# Editing a minibinder against a CheY-like receiver domain

The surface this binder covered was largely helical, with exposed aromatic and aliphatic side chains bordered by acidic ones. It belonged to the CheY-like receiver domain of a bacterial response regulator, and the binder was a 70-residue protein with three helices.

Target sequence: MIKTIFSQNECNTRLQDILPKRKNGMKREILVVDDEETIRYLFLNLFSESLYDVHTAGNAPEALQILKNNAIQVIFLDLKLFGMNGIALCRQIRQTTPLAIIHAITGWAALFDIEECRGAGFDDYFVKPLDMDLIALTVQESFKKLDRWKRH

Starting binder: PAEIMARLYEQAKDSPQRMLTYLQAAYVVVRNAPELSDAEKRRLYREIARQYARYAGLDEREILRAMGLL

The two are predicted to dock like this:
């Protein structure tokens, strides 16, 4: 548990140094929806100066507005959002963006119905406190998956 | 930067669970700071590990080992 939260043998390496850098103006856009400002800042800092541009939203209406205005295909979504549960938001996003990769994040994994999550279309789920090396890897693999689909 | 982390601390200080998230954010900020030497980073990592262990009720050595400092 704790061993997955902190990077082993890489604590002196900047996380942004192991992420792809922008090469030709190409942007990979990510959305993070979480009512905790600390979580939103964590994602912004993790991906700073990388190929990835992070958009953040503190609630569902803000998230939907960002998605309306941007072509975002990789989303991290807190299941326990104020005013709307994240499962309902995932279903709504999936209706308009069926090929998006949507990852759940939660502090309360034992309190939500895993079968309902799978039925709503989440691609994976992550329990707080987050393993940020795993998050960085997950983003890279998500875009590799999307790239493979575009080539077909 | 330092002003943002001070605001995040104020939001987290009254909740042990939120303090754990704050300390994780602090770890990422330190790890990504280009102005800090390796020695300064290791000193801050040890302080973060000590505080995380305190709030999580865990052995500080486990956290240091996960950070590669032990």
């Amino acid at each position: 548990m704790i061993k997955t939260i902190f990077s082993q043998n890489e604590c002196n390496t900047r996380l942004q140094d192991i992420l792809p850098k922008r090469k030709n103006g190409m942007k990979r856009e990510i959305l993070v929806v979480d009512d905790e400002e600390t979580i939103r800042y964590l994602f912004l800092n993790l991906f700073s100066e990388s190929l990835y541009d992070v958009h953040t939203a503190g609630n569902a209406p803000e998230a939907l507005q960002i998605l309306k205005n941007n072509a975002i295909q990789v989303i991290f979504l807190d299941l326990k959002l104020f005013g709307m549960n994240g499962i309902a938001l995932c279903r709504q996003i999936r209706q308009t963006t069926p090929l998006a990769i949507i990852h759940a994040i939660t502090g309360w994994a034992a309190l939500f119905d895993i079968e309902e999550c799978r039925g709503a279309g989440f691609d994976d789920y992550f329990v707080k406190p987050l393993d940020m090396d795993l998050i960085a890897l997950t983003v890279q693999e998500s875009f590799k998956k999307l790239d493979r689909w575009k080539r077909h | 930067p330092a002003e943002i982390m001070a605001r995040l601390y104020e939001q987290a200080k009254d909740s042990p669970q939120r303090m754990l998230t704050y300390l994780q954010a602090a770890y990422v900020v330190v790890r990504n700071a280009p102005e800090l030497s390796d020695a300064e980073k290791r000193r801050l990592y040890r302080e973060i590990a000590r505080q995380y262990a305190r709030y999580a009720g865990l052995d500080e050595r486990e956290i240091l080992r996960a950070m590669g400092l032990l």

All structures and binding effects described here were computed, and none was measured. Each variant was made from the parent sequence, meaning the best design up to that point, and compared with it.

## 1. Tyrosine 45 to lysine and alanine 66 to arginine

Both edits fell in the binder's third helix. Tyr45 had rested against the target's Cys11 and hydrogen-bonded to its backbone, while Ala66 had shared a backbone hydrogen bond with the target's Gln8.

Binding-wise, the variant was predicted to be impaired, and it was dropped. Lys45 only grazed the target's Glu10, and Arg66 lay against its Ser7. The binder shifted, and its Arg31 lost hydrogen bonds to the target's backbone and a salt bridge to Asp133. That disruption probably mattered, though neither edit could be singled out.

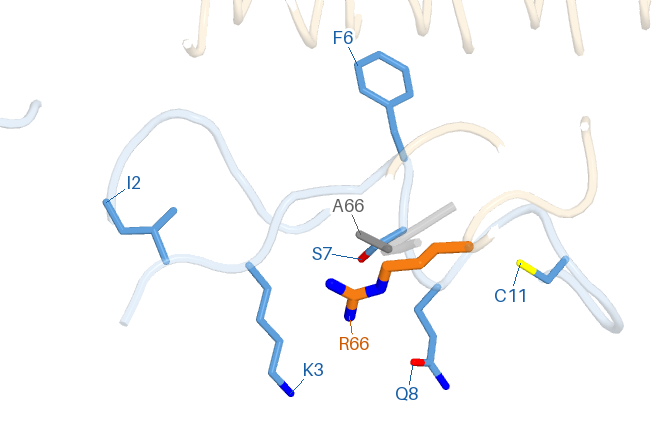
Alanine 66 to arginine, with the old side chain gray, the new one orange, and target residues including Phe6, Ser7 and Gln8 blue. Only one of the repeated predictions is pictured each time, with dashes for its possible hydrogen bonds; a bond that most other predictions lack is treated as absent in the text.

## 2. Asparagine 32 to glutamine and alanine 66 to valine

Asn32, at the end of the second helix, had hydrogen-bonded to the target's Arg14, Leu15 and Asn45. Ala66 had its backbone bond to the target's Gln8.

Binding was evaluated for the pair, which hurt it in the prediction, so the parent sequence stayed. Gln32 kept the bond to Leu15 but lost those to Arg14 and Asn45. Val66 traded its hydrogen bond for contact with the target's Ile2, Lys3 and Phe6. The longer amide may have fitted poorly, or the branched valine may have strained its helix.

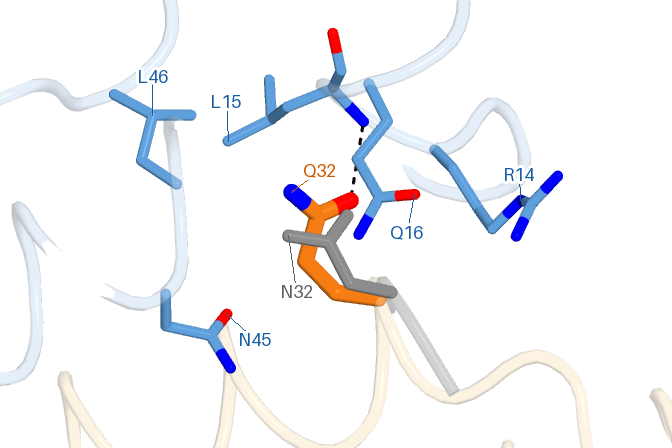
Asparagine 32 to glutamine, beside the target's Arg14, Leu15, Gln16 and Asn45.

## 3. Leucine 8 to arginine

Leu8, in the first helix, had nestled against the target's Glu37, Thr38 and Tyr41.

The prediction was that if arginine were introduced here, binding would weaken sharply, and the edit was discarded. The binder could no longer be placed reliably on the target. Although Glu37 offered an opposite charge nearby, this site probably needed a compact, nonpolar side chain against the threonine and the aromatic ring.

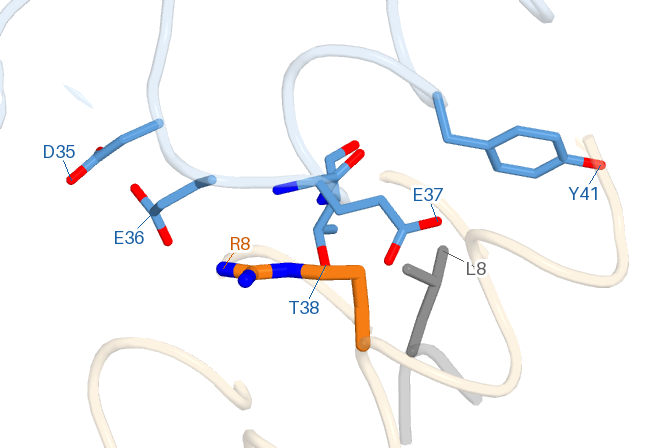
Leucine 8 to arginine, overlaid on the parent's pose near the target's Glu37, Thr38 and Tyr41.

## 4. Alanine 25 to valine and leucine 70 to glutamine

Ala25, in the second helix, had only just reached the target's Thr38 and Leu42. Leu70, the binder's last residue, had made no lasting contact.

With these edits, the binder was predicted to grip the target better, and both entered the parent sequence. Val25 sat against the target's Thr38, Tyr41 and Leu42, while Gln70 stayed free. The binder's Arg18 gained a salt bridge to the target's Glu36, although its Gln24 and Val28 gave up some packing. Valine's extra methyl groups plausibly filled a hydrophobic gap, but that edit was never tested alone.

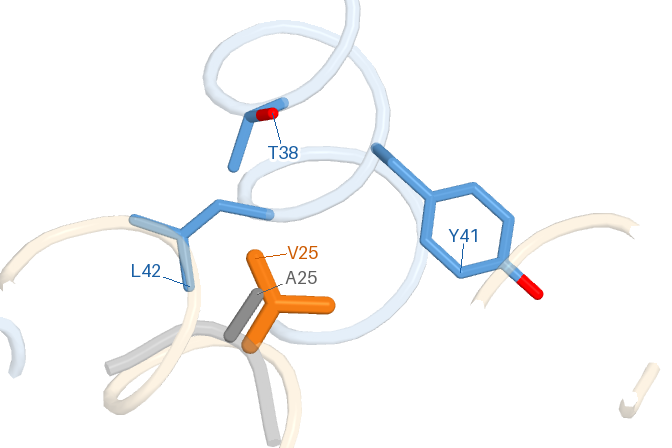
Alanine 25 to valine, with the target's Thr38, Tyr41 and Leu42.

## 5. Methionine 5 to valine

Met5, in the first helix, had leaned on the target's Tyr41.

When valine was modeled there, the complex was greatly destabilized, so methionine stayed. Val5 made no consistent contact, and the binder's Arg31 lost its hold on the target's Thr13 and Arg14. These small changes hardly explained so large an effect. Valine is shorter and less suited to helices, so it may have disturbed the binder's own structure.

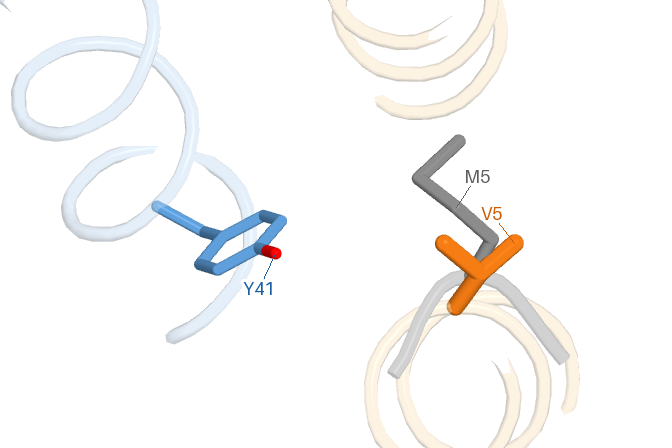
Methionine 5 to valine, near the target's Tyr41.

## 6. Tyrosine 52 to glutamine and leucine 69 to phenylalanine

Tyr52, in the third helix, had covered the target's Ile5 and Phe6. Leu69, in the tail, had no regular partner on the target.

Binding-wise, this variant was computed to be impaired, and it was set aside. Neither new residue engaged the target. The binder moved, and its Tyr27 came away from the target's Phe6 and Met132. Taking an aromatic ring off a hydrophobic patch seemed the likelier cause, though the tail edit could have contributed.

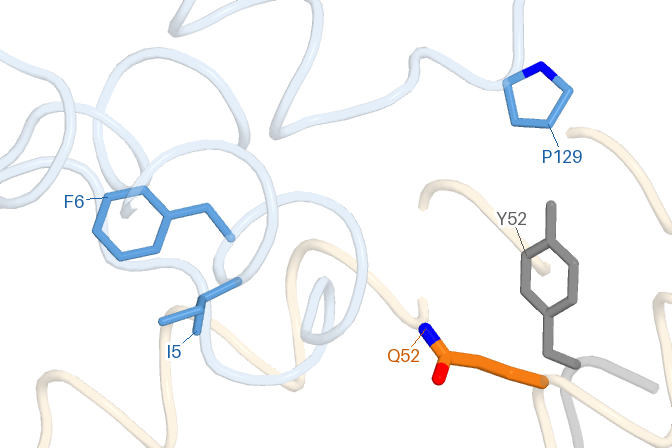
Tyrosine 52 to glutamine, with the target's Ile5, Phe6 and Pro129.

## 7. Valine 28 to asparagine

Val28, in the second helix, had contacted the target's Asn45 and Met132.

Binding was evaluated for asparagine, which was predicted to hurt it badly, and valine was retained. No trustworthy bound arrangement emerged. The two residues are similar in size, so polarity was the likely problem: burying an amide near methionine and leucine side chains costs it hydrogen bonds to water that are hard to replace.

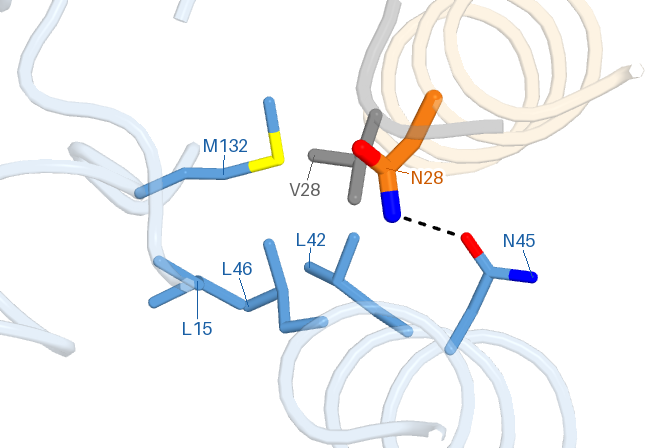
Valine 28 to asparagine, among the target's Leu15, Leu42, Asn45, Leu46 and Met132.

## 8. Tyrosine 27 to phenylalanine

Tyr27, also in the second helix, had lain against the target's Phe6 and Met132.

If phenylalanine were introduced, binding was expected to stay about the same, and the parent sequence kept tyrosine. Phe27 held both contacts, suggesting that the ring did most of the work. The binder's Met5 and Arg31 lost the same contacts as in variant 5, a sign that those losses alone had not caused that earlier drop.

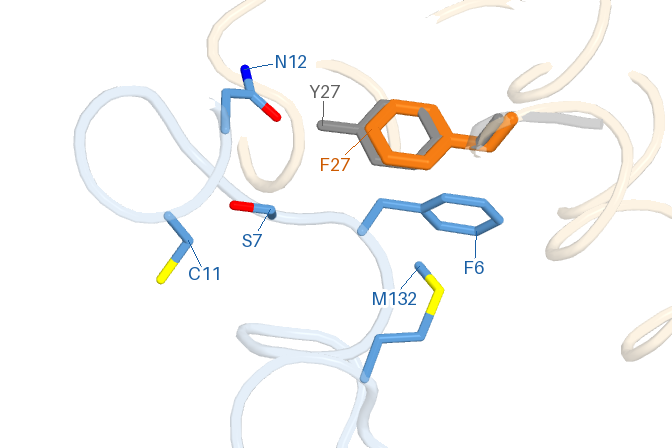
Tyrosine 27 to phenylalanine, beside the target's Phe6, Ser7 and Met132.

## 9. Isoleucine 63 to valine

Ile63, in the third helix, had touched the target's Ile2 and Phe6.

With valine, the binder was predicted to grip about as well as before, and the edit was not kept. The shorter side chain merely brushed those residues, so close packing there apparently contributed little.

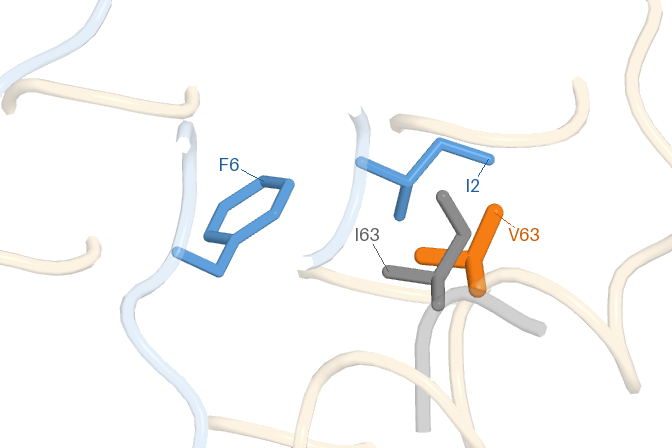
Isoleucine 63 to valine, with the target's Ile2 and Phe6.

## 10. Alanine 33 to serine

Ala33, in the loop after the second helix, had made no persistent contact with the target.

When serine was modeled, the complex was stabilized, and the edit joined the parent sequence. Ser33 also stayed clear of the target. Elsewhere, the binder's Tyr27 gained a hydrogen bond to the backbone of the target's Ser7, while its Arg31 left the target's Leu15. No direct contact explained the gain, though serine may have altered the loop's preferred shape.

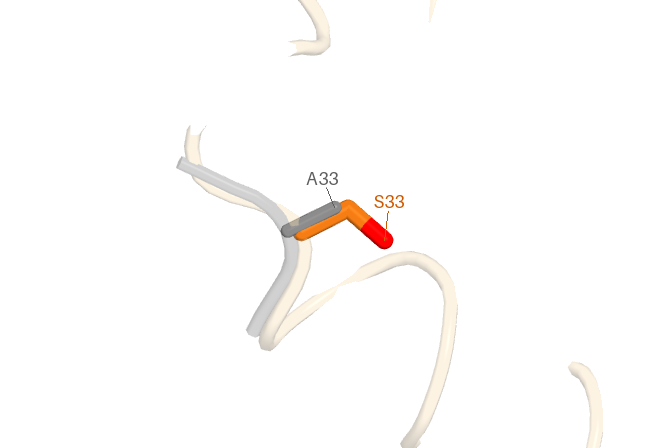
Alanine 33 to serine, with no target residue near enough to show.

## 11. Glutamine 11 to histidine and asparagine 32 to threonine

Gln11, in the first helix, had hydrogen-bonded to the target's Glu37. The binder's Asn32 had bonded to the target's backbone at Asn45.

Binding-wise, the variant was severely impaired in the prediction, and both edits were dropped. Its position on the target was too uncertain to read contacts from. A histidine ring and a short threonine hydroxyl probably could not reproduce the geometry of the original amides, but their separate effects were unknown.

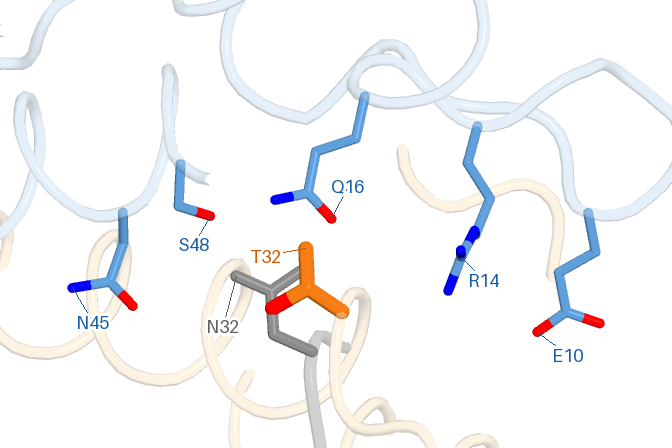
Asparagine 32 to threonine, near the target's Arg14, Gln16, Asn45 and Ser48.

## 12. Isoleucine 4 to arginine, leucine 64 to alanine and methionine 67 to leucine

Ile4, in the first helix, had rested on the target's Tyr41. In the third helix, Met67 had met the target's Phe6, while Leu64 had no stable contact.

Binding was evaluated for the combination, which was computed to hurt it, leaving the parent sequence unchanged. Arg4 still reached Tyr41 and added a salt bridge to the target's Glu37. Leu67 kept the Phe6 contact, Ala64 stayed off the target, and the binder's Tyr27 lost its bond to Ser7. The added charge pair apparently did not offset the costs.

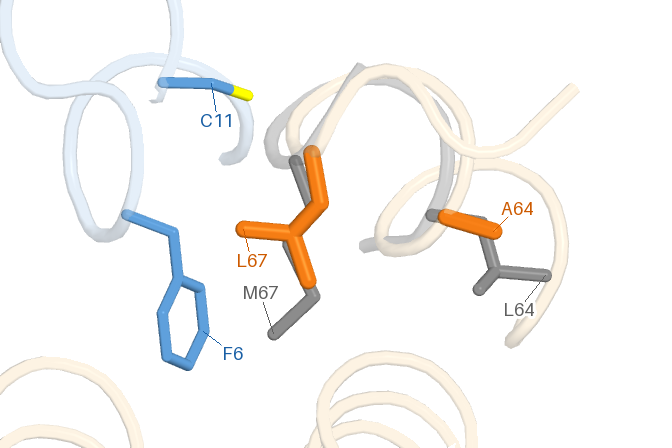
Methionine 67 to leucine and leucine 64 to alanine, with the target's Phe6 and Cys11.

## 13. Isoleucine 4 to arginine

This variant changed only Ile4, the first-helix residue resting on the target's Tyr41.

If arginine alone were introduced, binding was predicted to weaken, so isoleucine stayed. Arg4 again touched Tyr41 and paired with the target's Glu37. That glutamate already had partners in the binder's Arg7 and Gln11, so another was perhaps worth less than isoleucine's nonpolar contact. This edit could have accounted for at least part of the previous result.

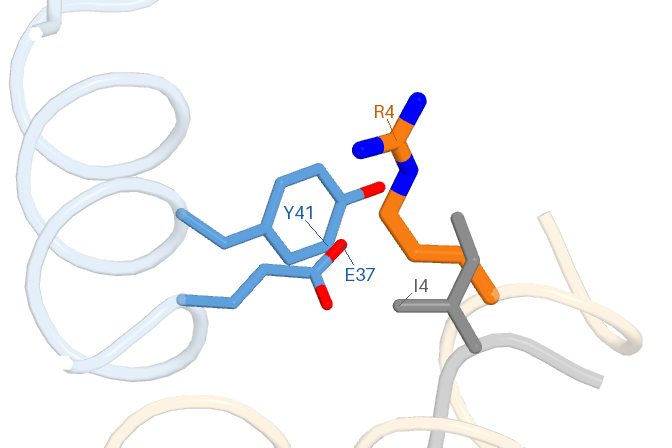
Isoleucine 4 to arginine, beside the target's Glu37 and Tyr41.

## 14. Isoleucine 4 to arginine, tyrosine 45 to methionine and methionine 67 to leucine

Ile4 and Met67 had contacted the target's Tyr41 and Phe6, respectively. The binder's Tyr45 by then had no steady hold on the target.

With these edits, the binder was predicted to grip far worse, and the variant was discarded. No dependable complex was obtained. The drop exceeded that for Arg4 alone, so Tyr45 may have supported the binder's fold, or the edits may have combined badly.

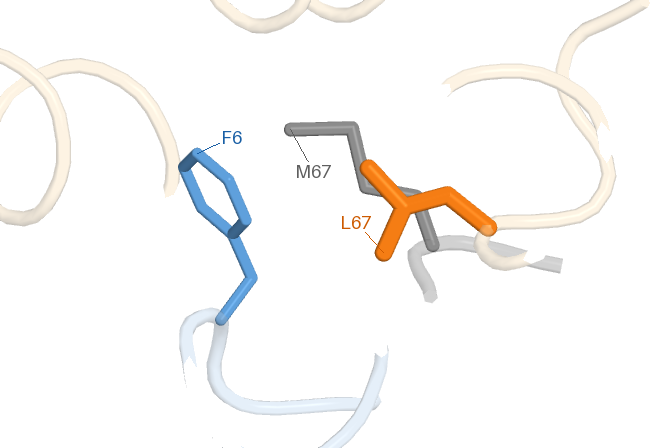
Methionine 67 to leucine, next to the target's Phe6.

## 15. Alanine 49 to threonine, aspartate 59 to histidine and methionine 67 to leucine

All three edits lay in the third helix. Ala49 and Asp59 had made no sustained contact, while Met67 had touched the target's Phe6.

When the edits were modeled, the complex was stabilized, and all three passed into the parent sequence. The new contacts were faint: Thr49 with the target's Ile5, His59 with its Trp108, Lys128 and Pro129, and Leu67 with its Phe112. However, the binder repositioned, bringing its Gln17, Gln24 and Ile63 against the target's Lys128, Met132 and Trp108, respectively. Its Tyr27 let go of the target's Ser7 and Met132. The gain probably came from this new seating, which could not be credited to any one edit.

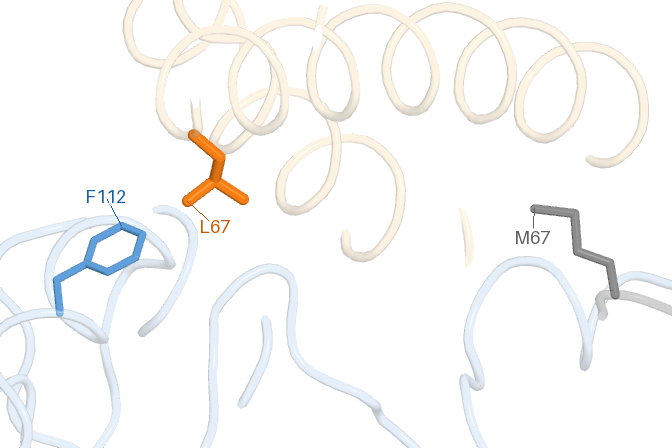
Methionine 67 to leucine near the target's Phe112, with the earlier binder overlaid on the variant's pose.

## 16. Arginine 7 to asparagine, leucine 8 to asparagine and asparagine 32 to tyrosine

In the first helix, Arg7 had formed a salt bridge with the target's Glu37, and Leu8 had sat against its Glu37, Thr38 and Tyr41. Asn32 had bonded to the target's backbone at Asn45.

Binding-wise, the variant was predicted to be heavily impaired, and it was not kept. No convincing placement was found. Removing a charge pair, a hydrophobic contact and a small hydrogen-bonding amide together was probably too much.

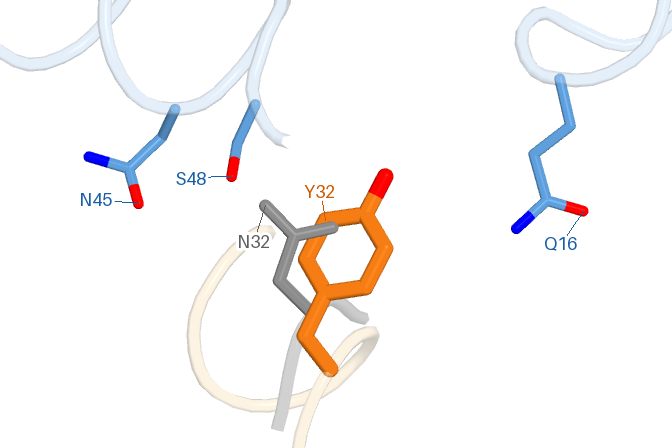
Asparagine 32 to tyrosine, overlaid on the parent's pose near the target's Gln16, Asn45 and Ser48.

## The resulting design and what this target wanted

The best design overall was variant 15: PAEIMARLYEQAKDSPQRMLTYLQVAYVVVRNSPELSDAEKRRLYREITRQYARYAGLHEREILRALGLQ

It carried Val25, Ser33, Thr49, His59, Leu67 and Gln70. It was predicted to bind far better than the starting binder, with a confidently modeled interface.

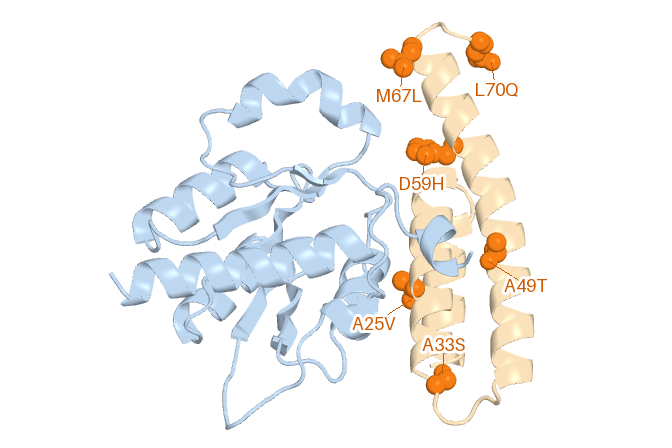
The whole final complex, with the target pale blue, the binder pale orange, and side chains that differ from the start as orange spheres.

The predictions favored a nonpolar center, with the binder's Ile4, Leu8 and Val25 around the target's Tyr41, and its Val28 against the target's Asn45 and Met132. Aromatic rings at binder positions 27 and 52 covered the target's Phe6, and phenylalanine served as well as tyrosine at 27 when tried. In the final pose, the binder's Ile63 and Ala66 also met the target's Trp108.

Around that center, the favored design had well-matched polar partners: Arg7 and Gln11 for the target's Glu37, Arg18 for its Glu36, and Gln17, Gln24 and Asn32 for its backbone at Trp108, Leu130 and Asn45.

The predictions argued against arginine at binder positions 4 and 8, despite the nearby acid, and against asparagine at 28 and valine at 5. Every variant replacing the binder's Asn32 or Tyr45 also fared worse, though always alongside other edits. They favored preserving the hydrophobic contacts while exploring loop and edge positions, where gains appeared with little direct contact.